User: The target is Spore-associated protein A from Actinomycetes, possibly a single domain of it, and the binder is a 71-residue minibinder.

Target sequence: MKQGMWRMVLGLGGSLLLGAGLMVGTAAPATAAGCSGTHLDNWSITGGYIAVYYNSSTGKNCAMTYTNKPGKKQYIRVDISASGGGSQTDKGSYTTYAGPVSVSAKGKCISFAGQVGSGRPLEGVTDVYCD

Starting binder: QFLLQAPKTEEDKKVMAKYEKERDEFYDKAEAAGKEVSEKEFYDFVEKFLKENPTPQNKKNLKRLRKKLAA

Predicted complex (target, then binder):
């Protein structure tokens, strides 16, 4: 599964690099397992959070679900969808996160959801980042 | 599945923060009692929260939740 790849490190000093080049393909650390683009927000859920990104070069929103207790295998799920557009889901028995998942977002409202632990709810928000 | 609408106003953001705190306390209390929270119990919690915090956004959220529960 994709979880064996290096995690993207949020908040590196290069985080203010403008989208003239992809950070993955430039002077930033080359290894990334997560979303690319600009971090928009973290959305709290039970047992974790959903990290949401927008890549201006591709016009896509991307999401990850992170557990608050990394290292122990547990069910983790992330969903993303665009109103009138595509959707993606990643789910499985993971130690740190689910994702990345992305959708073409230009001119569309985005919904996303996540779950950490099979005994917890699937939670999220609808109708974000419209315009 | 049921999702809340994202907060749009400063009032919505404050109410969402209250929801997150009460949700976490709800699950912490169940964990301390050695109980698992069923899907029904979670949705009952959400419904109660929306009724007690009836912003315009939450009135819409409540209608959507009740439609899901009636299905």
């Amino acid at each position: 599964m994709k979880q064996g790849m290096w995690r993207m490190v949020l908040g590196l000093g290069g985080s203010l690099l403008l989208g003239a080049g992809l950070m993955v393909g430039t002077a930033a650390p080359a290894t990334a397992a997560g979303c690319s683009g600009t971090h928009l927000d973290n959305w709290s859920i039970t047992g974790g959070y959903i990290a949401v990104y927008y890549n201006s070069s591709t016009g896509k929103n991307c999401a990850m679900t992170y557990t608050n207790k990394p290292g122990k295998k547990q069910y983790i799920r992330v969903d993303i969808s665009a109103s009138g557009g595509g959707s993606q889901t990643d789910k499985g028995s993971y130690t740190t996160y689910a994702g990345p998942v992305s959708v073409s977002a230009k001119g569309k409202c985005i919904s996303f959801a996540g779950q950490v632990g099979s005994g917890r709810p699937l939670e999220g928000v609808t109708d974000v980042y419209c315009d | 599945q049921f999702l809340l609408q994202a907060p749009k106003t400063e009032e919505d953001k404050k109410v969402m923060a209250k929801y997150e705190k009460e949700r976490d306390e709800f699950y912490d209390k169940a964990e301390a009692a050695g109980k698992e929270v069923s899907e029904k119990e979670f949705y009952d919690f959400v419904e109660k929260f929306l009724k007690e915090n009836p912003t315009p956004q939450n009135k819409k959220n409540l209608k959507r939740l009740r439609k899901k529960l009636a299905a």

What is the site like?

Expert: It combines strands, including target residues 43–45, 111–113 and 123–125, with loop residues such as T46, P121 and T126–V128. All structures and outcomes here are computed, and none of these binders has been made or tested.

User: The first trial is R64K, in the binder's third helix. What happens?

Expert: The starting binder has no reliable placement on the target, so R64 has no assignable contacts. The mutation is predicted to be neutral. Lysine keeps the positive charge, the placement stays uncertain, and the start remains the parent sequence, the one each new trial builds on.

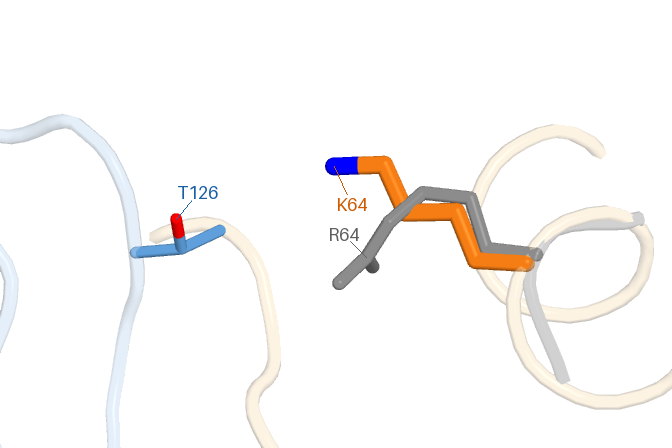
R64K near target T126, with the old binder overlaid on the new pose, the old side chain gray, the new one orange and target residues blue. In every panel, a dashed line is a polar contact in that particular model; the description keeps to bonds found in a majority of the models.

User: What about R23H, in the first helix?

Expert: R23 has no dependable contacts yet either. The variant scores below the parent sequence and is dropped. With neither binder reliably placed, the structures offer no explanation.

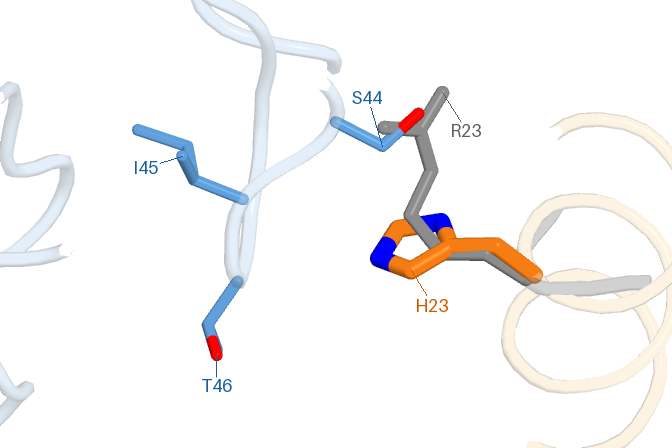
R23H with target S44, I45 and T46, the old binder overlaid on the new pose.

User: And L4F, in the N-terminal loop?

Expert: L4 likewise has no known partner. Predicted affinity increases greatly, and this becomes the parent sequence. The binder now settles on the target, with the F4 backbone hydrogen-bonded to the backbones of target G124 and T126. Since these are main-chain bonds, the ring may help indirectly, by steadying the loop.

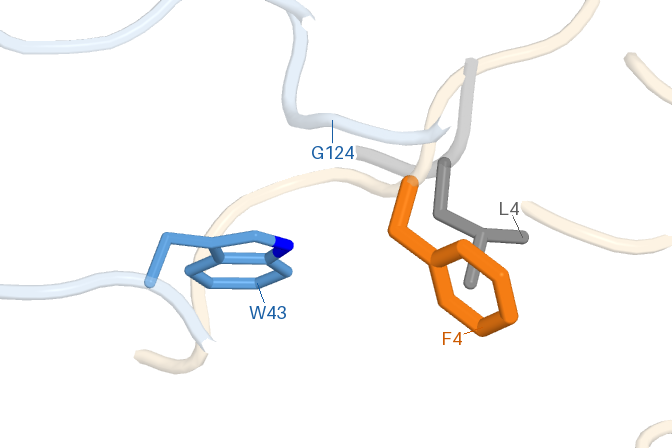
L4F with target W43 and G124.

User: What does Y19H do in the first helix?

Expert: Y19 only grazes target E123. The mutation is predicted to be very harmful, and the binder loses its reliable placement. So slight a contact does not explain this; tyrosine may support the binder's own structure.

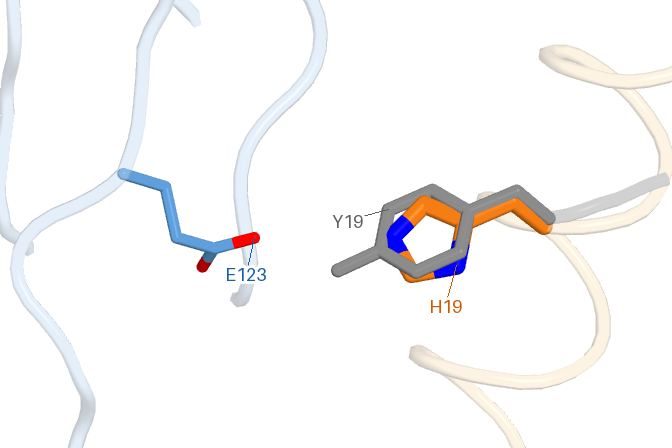
Y19H with target E123.

User: How about R23F?

Expert: In the parent sequence, R23 hydrogen-bonds to target S44, including its backbone, rests against I45, T46 and E123, and forms a salt bridge with E123. The variant scores far below the parent and has no dependable pose. Phenylalanine offers neither charge nor side-chain hydrogen bond donors, which probably costs the binder an anchor.

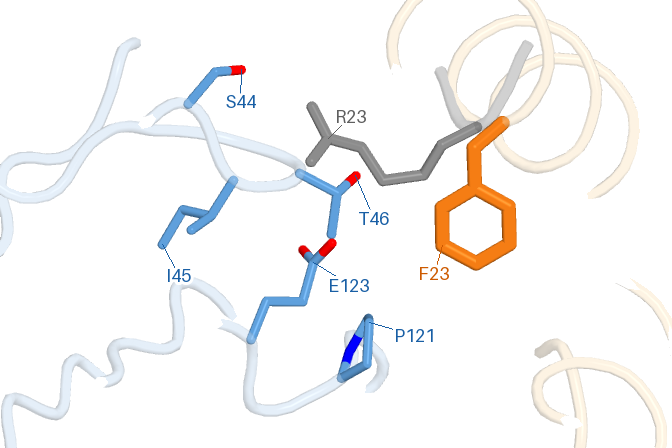
R23F overlaid on the earlier design's pose, with target S44, I45, T46, P121 and E123.

User: What happens with Q5L, in the N-terminal loop?

Expert: Q5 brushes target V125 and T126. Predicted affinity increases sharply, so the parent sequence now carries both L4F and Q5L. L5 lies against target D127, and binder A6 gains a backbone-to-backbone hydrogen bond with target T126, though binder L3 loses contact with target A113. Leucine probably seats the loop better, extending the main-chain pairing.

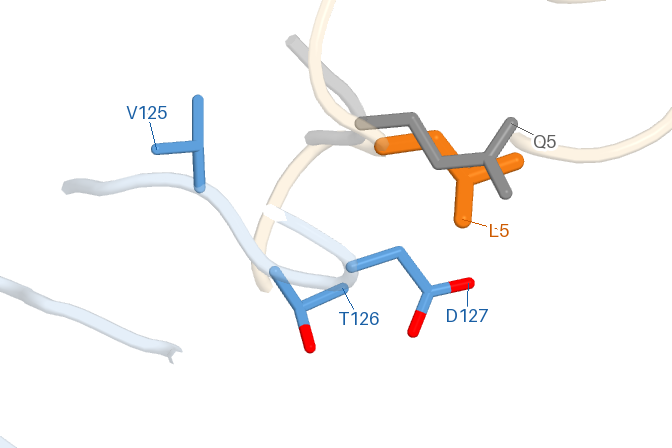
Q5L with target V125, T126 and D127.

User: And R23L?

Expert: R23 still hydrogen-bonds to target S44, contacts I45 and pairs with the charge of E123. Leucine is predicted to be strongly deleterious. The binder adopts another pose, where L23 only skims target T46 and R120. A hydrocarbon side chain apparently cannot replace those polar links.

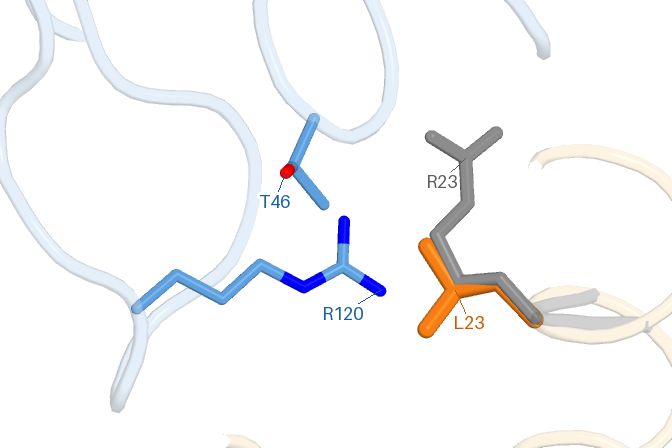
R23L with target T46 and R120, the old binder overlaid on the new pose.

User: What about R23Y?

Expert: This replaces the same arginine, with its links to target S44, I45 and E123. Predicted affinity decreases greatly, and no reliable placement remains. Tyrosine can hydrogen-bond, but its lone hydroxyl is probably a poor substitute for a charged group with several donors.

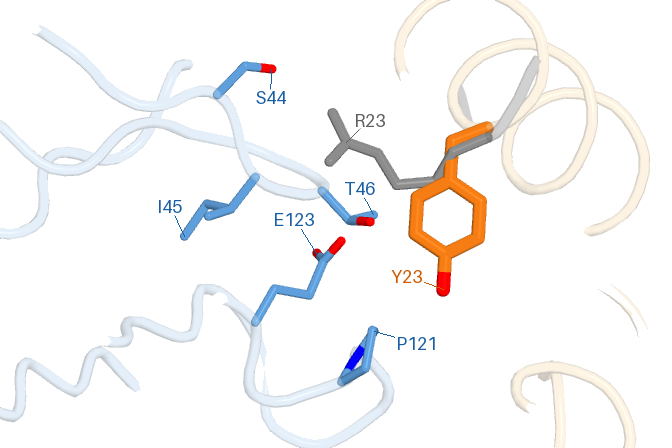
R23Y overlaid on the earlier design's pose, with target S44, I45, T46, P121 and E123.

User: What does E31D do, farther along the first helix?

Expert: E31 has no consistent contact with the target. The mutation is predicted to be harmless, with no real gain, so the parent sequence stands. D31 just reaches target R120, seemingly too lightly for their opposite charges to matter.

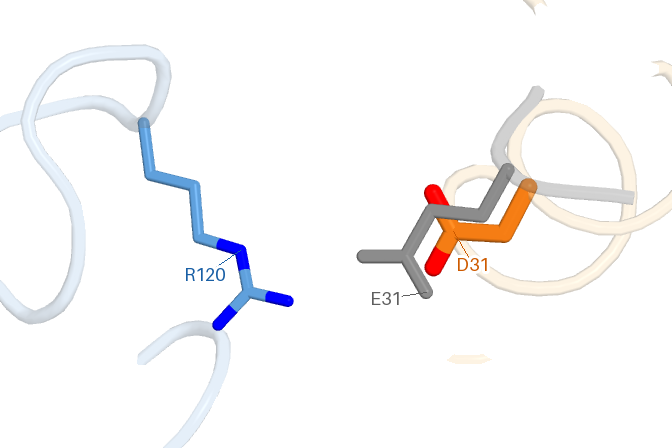
E31D with target R120.

User: And reversing the charge with E31R?

Expert: Again, the glutamate has no lasting target partner. This variant scores below the parent sequence. R31 puts a positive charge near target R120, and repulsion likely outweighs the contacts that binder R23 adds with target T46 and E123.

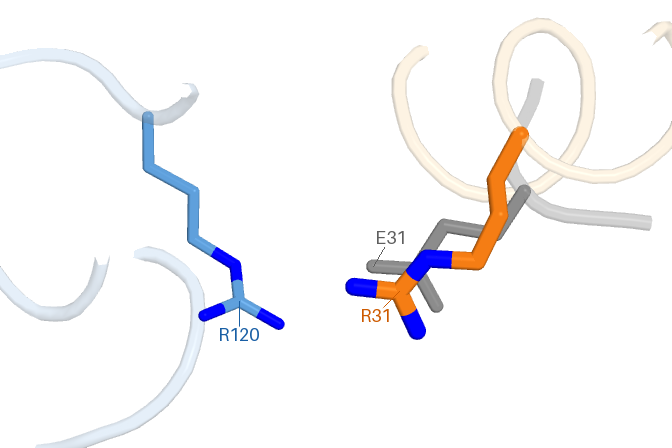
E31R with target R120.

User: How does Y19W fare?

Expert: Y19 makes only glancing contact with target E123. Tryptophan is predicted to be harmful, though less so than histidine was on the earlier parent. W19 grazes E123 too, so the contacts leave the preference for tyrosine unexplained.

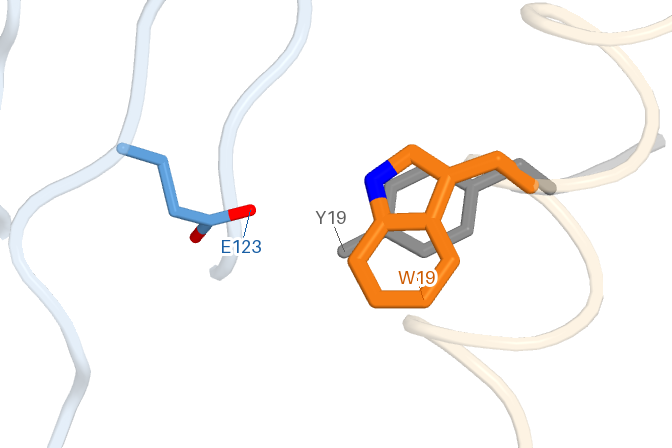
Y19W with target E123.

User: What about its neighbor, with E20R?

Expert: E20 rests against target S44. Predicted affinity is essentially unchanged, and the mutation is not kept. R20 rests against the same serine, suggesting that this contact needs no particular charge.

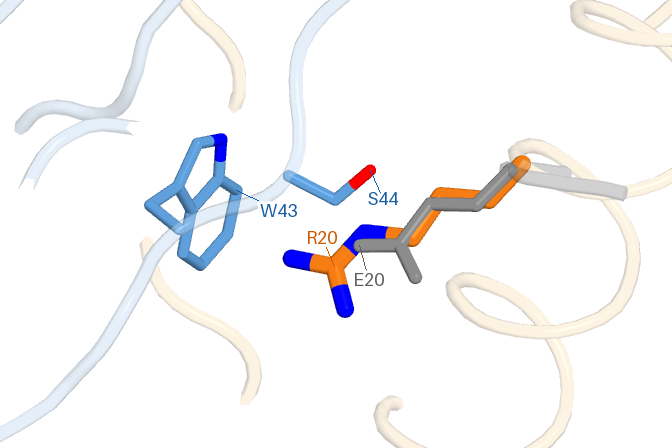
E20R with target W43 and S44.

User: What happens with F4L, now that L5 is present?

Expert: The F4 backbone pairs with target G124 and T126. Predicted affinity decreases on returning to leucine. L4 keeps the T126 bond but loses the one to G124, while binder L3 picks up target A113 and E123. The ring seems to align the loop better even alongside L5.

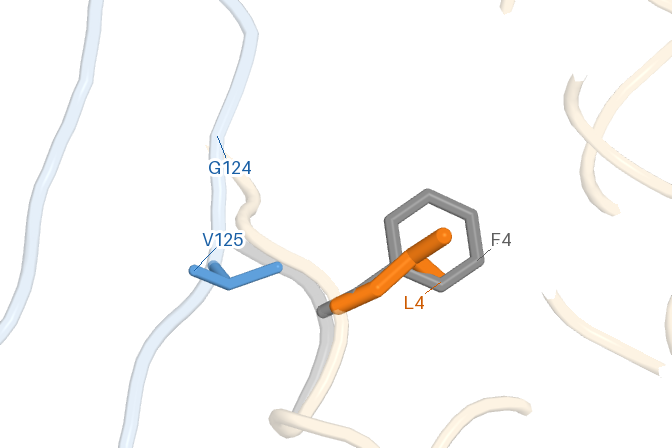
F4L with target G124 and V125.

User: And L3G, in the same loop?

Expert: L3 lies across target G124, V125 and T126. The mutation is predicted to be highly deleterious. G3 only brushes those residues, the pose shifts, and binder A6 loses its backbone bond to target T126. Binder R23 and R64 gain contacts with target T46 and T126, respectively, but these apparently cannot replace the lost nonpolar packing.

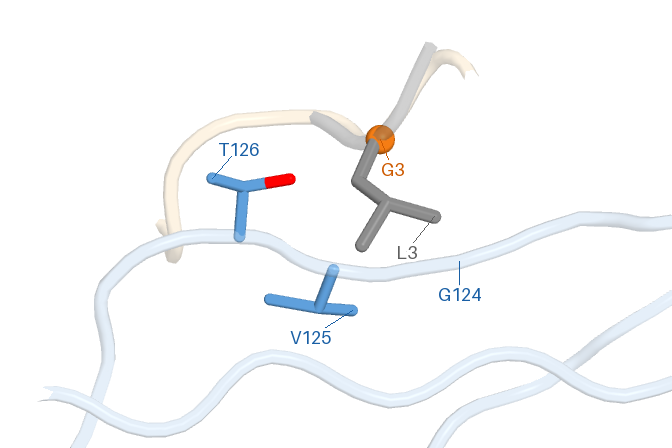
L3G with target G124, V125 and T126, the old binder overlaid on the new pose.

User: What about F4G?

Expert: F4 bonds to target G124 and T126 through its main chain, which glycine also has. The variant scores far below the parent sequence. G4 keeps both bonds, but binder A6 loses its bond to target T126 and its contact with V128, while binder R23 and Y27 gain contacts with target T46 and R120. Glycine probably leaves the loop too flexible, fitting the predicted order of phenylalanine, then leucine, then glycine.

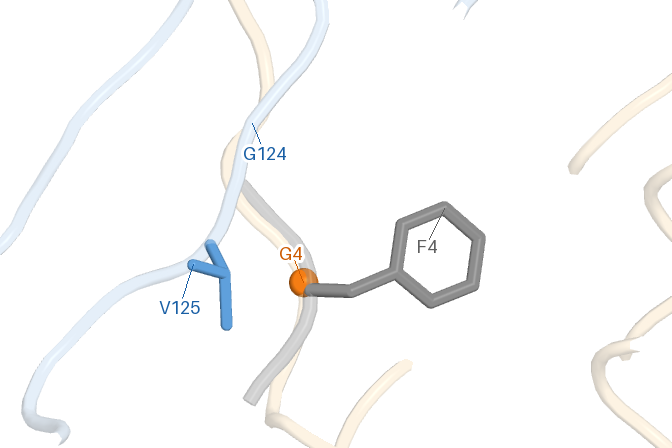
F4G with target G124 and V125.

User: What does L3F do?

Expert: L3 covers target G124 through T126. Phenylalanine is predicted to be neutral, so leucine stays. F3 contacts target A113 and L122 through V125, but no longer T126. Either large nonpolar side chain seems to suffice, and wider contact brings no predicted gain.

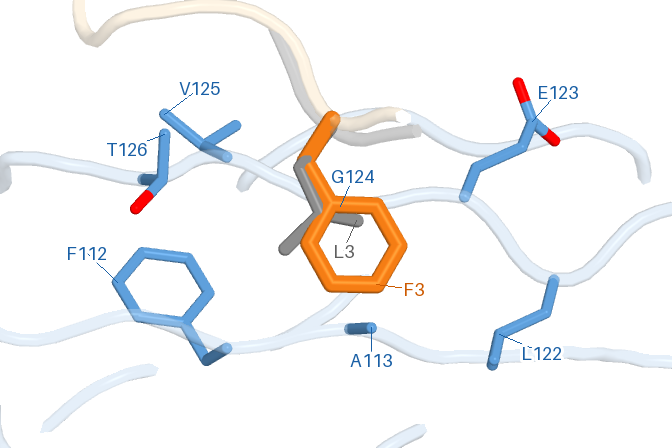
L3F with target F112, A113 and L122 through T126.

User: And E31A?

Expert: E31 makes no persistent target contact. The variant scores about level with the parent sequence and is not adopted. A31 makes none either, so the negative charge appears dispensable.

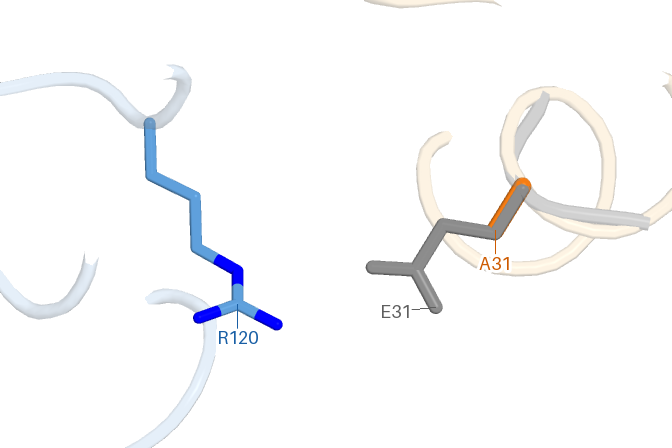
E31A with target R120.

User: How about L5G?

Expert: L5 sits against target D127. Predicted affinity decreases, and leucine is retained. G5 merely skims target V125 and T126, as glutamine did. Leucine's nonpolar bulk probably supplies a fit that neither provides.

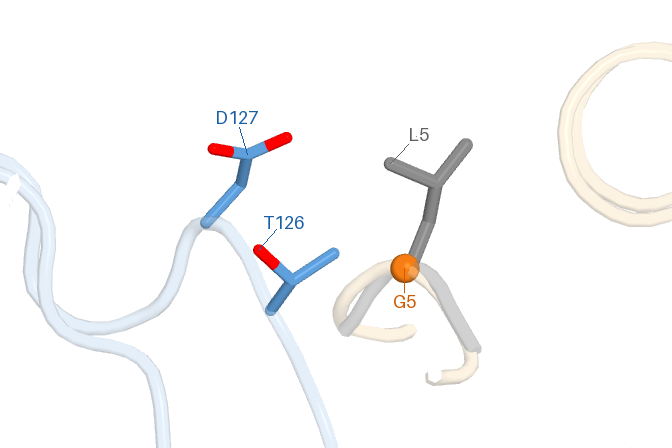
L5G with target T126 and D127.

User: Which design comes out best overall?

Expert: The one carrying L4F and Q5L. It scores far above the start, and its interface is predicted with confidence.

Final binder: QFLFLAPKTEEDKKVMAKYEKERDEFYDKAEAAGKEVSEKEFYDFVEKFLKENPTPQNKKNLKRLRKKLAA

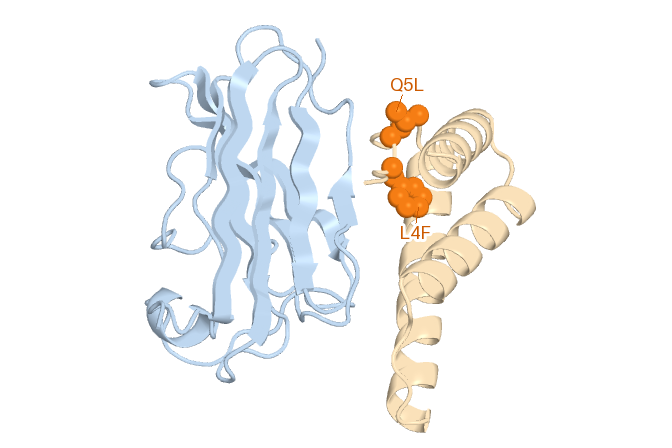
The final complex, with the target pale blue, the binder pale orange and the side chains that differ from the start as orange spheres.

User: So what does this target want from a binder?

Expert: The predictions favor an N-terminal loop whose backbone pairs with the target's, binder F4 with G124 and T126, and binder A6 with T126. In that loop they favor leucine or phenylalanine at position 3, phenylalanine at 4 and leucine at 5. Glycine at any of these lowers predicted affinity.

The other anchor is binder R23, which hydrogen-bonds to target S44 and forms a salt bridge with E123. Every replacement tried there is predicted to be harmful. Binder Y19 is also favored over histidine or tryptophan, for unclear reasons. Position 20 accepts either charge, and position 31 accepts an acid or alanine, but the predictions disfavor arginine there, near target R120.

The remaining contacts are binder A6 with target V128, P7 with W43, Y27 with T46 and P121, and F42 with P121 and E123. Those binder positions are not varied here, so their preferred side chains remain unknown.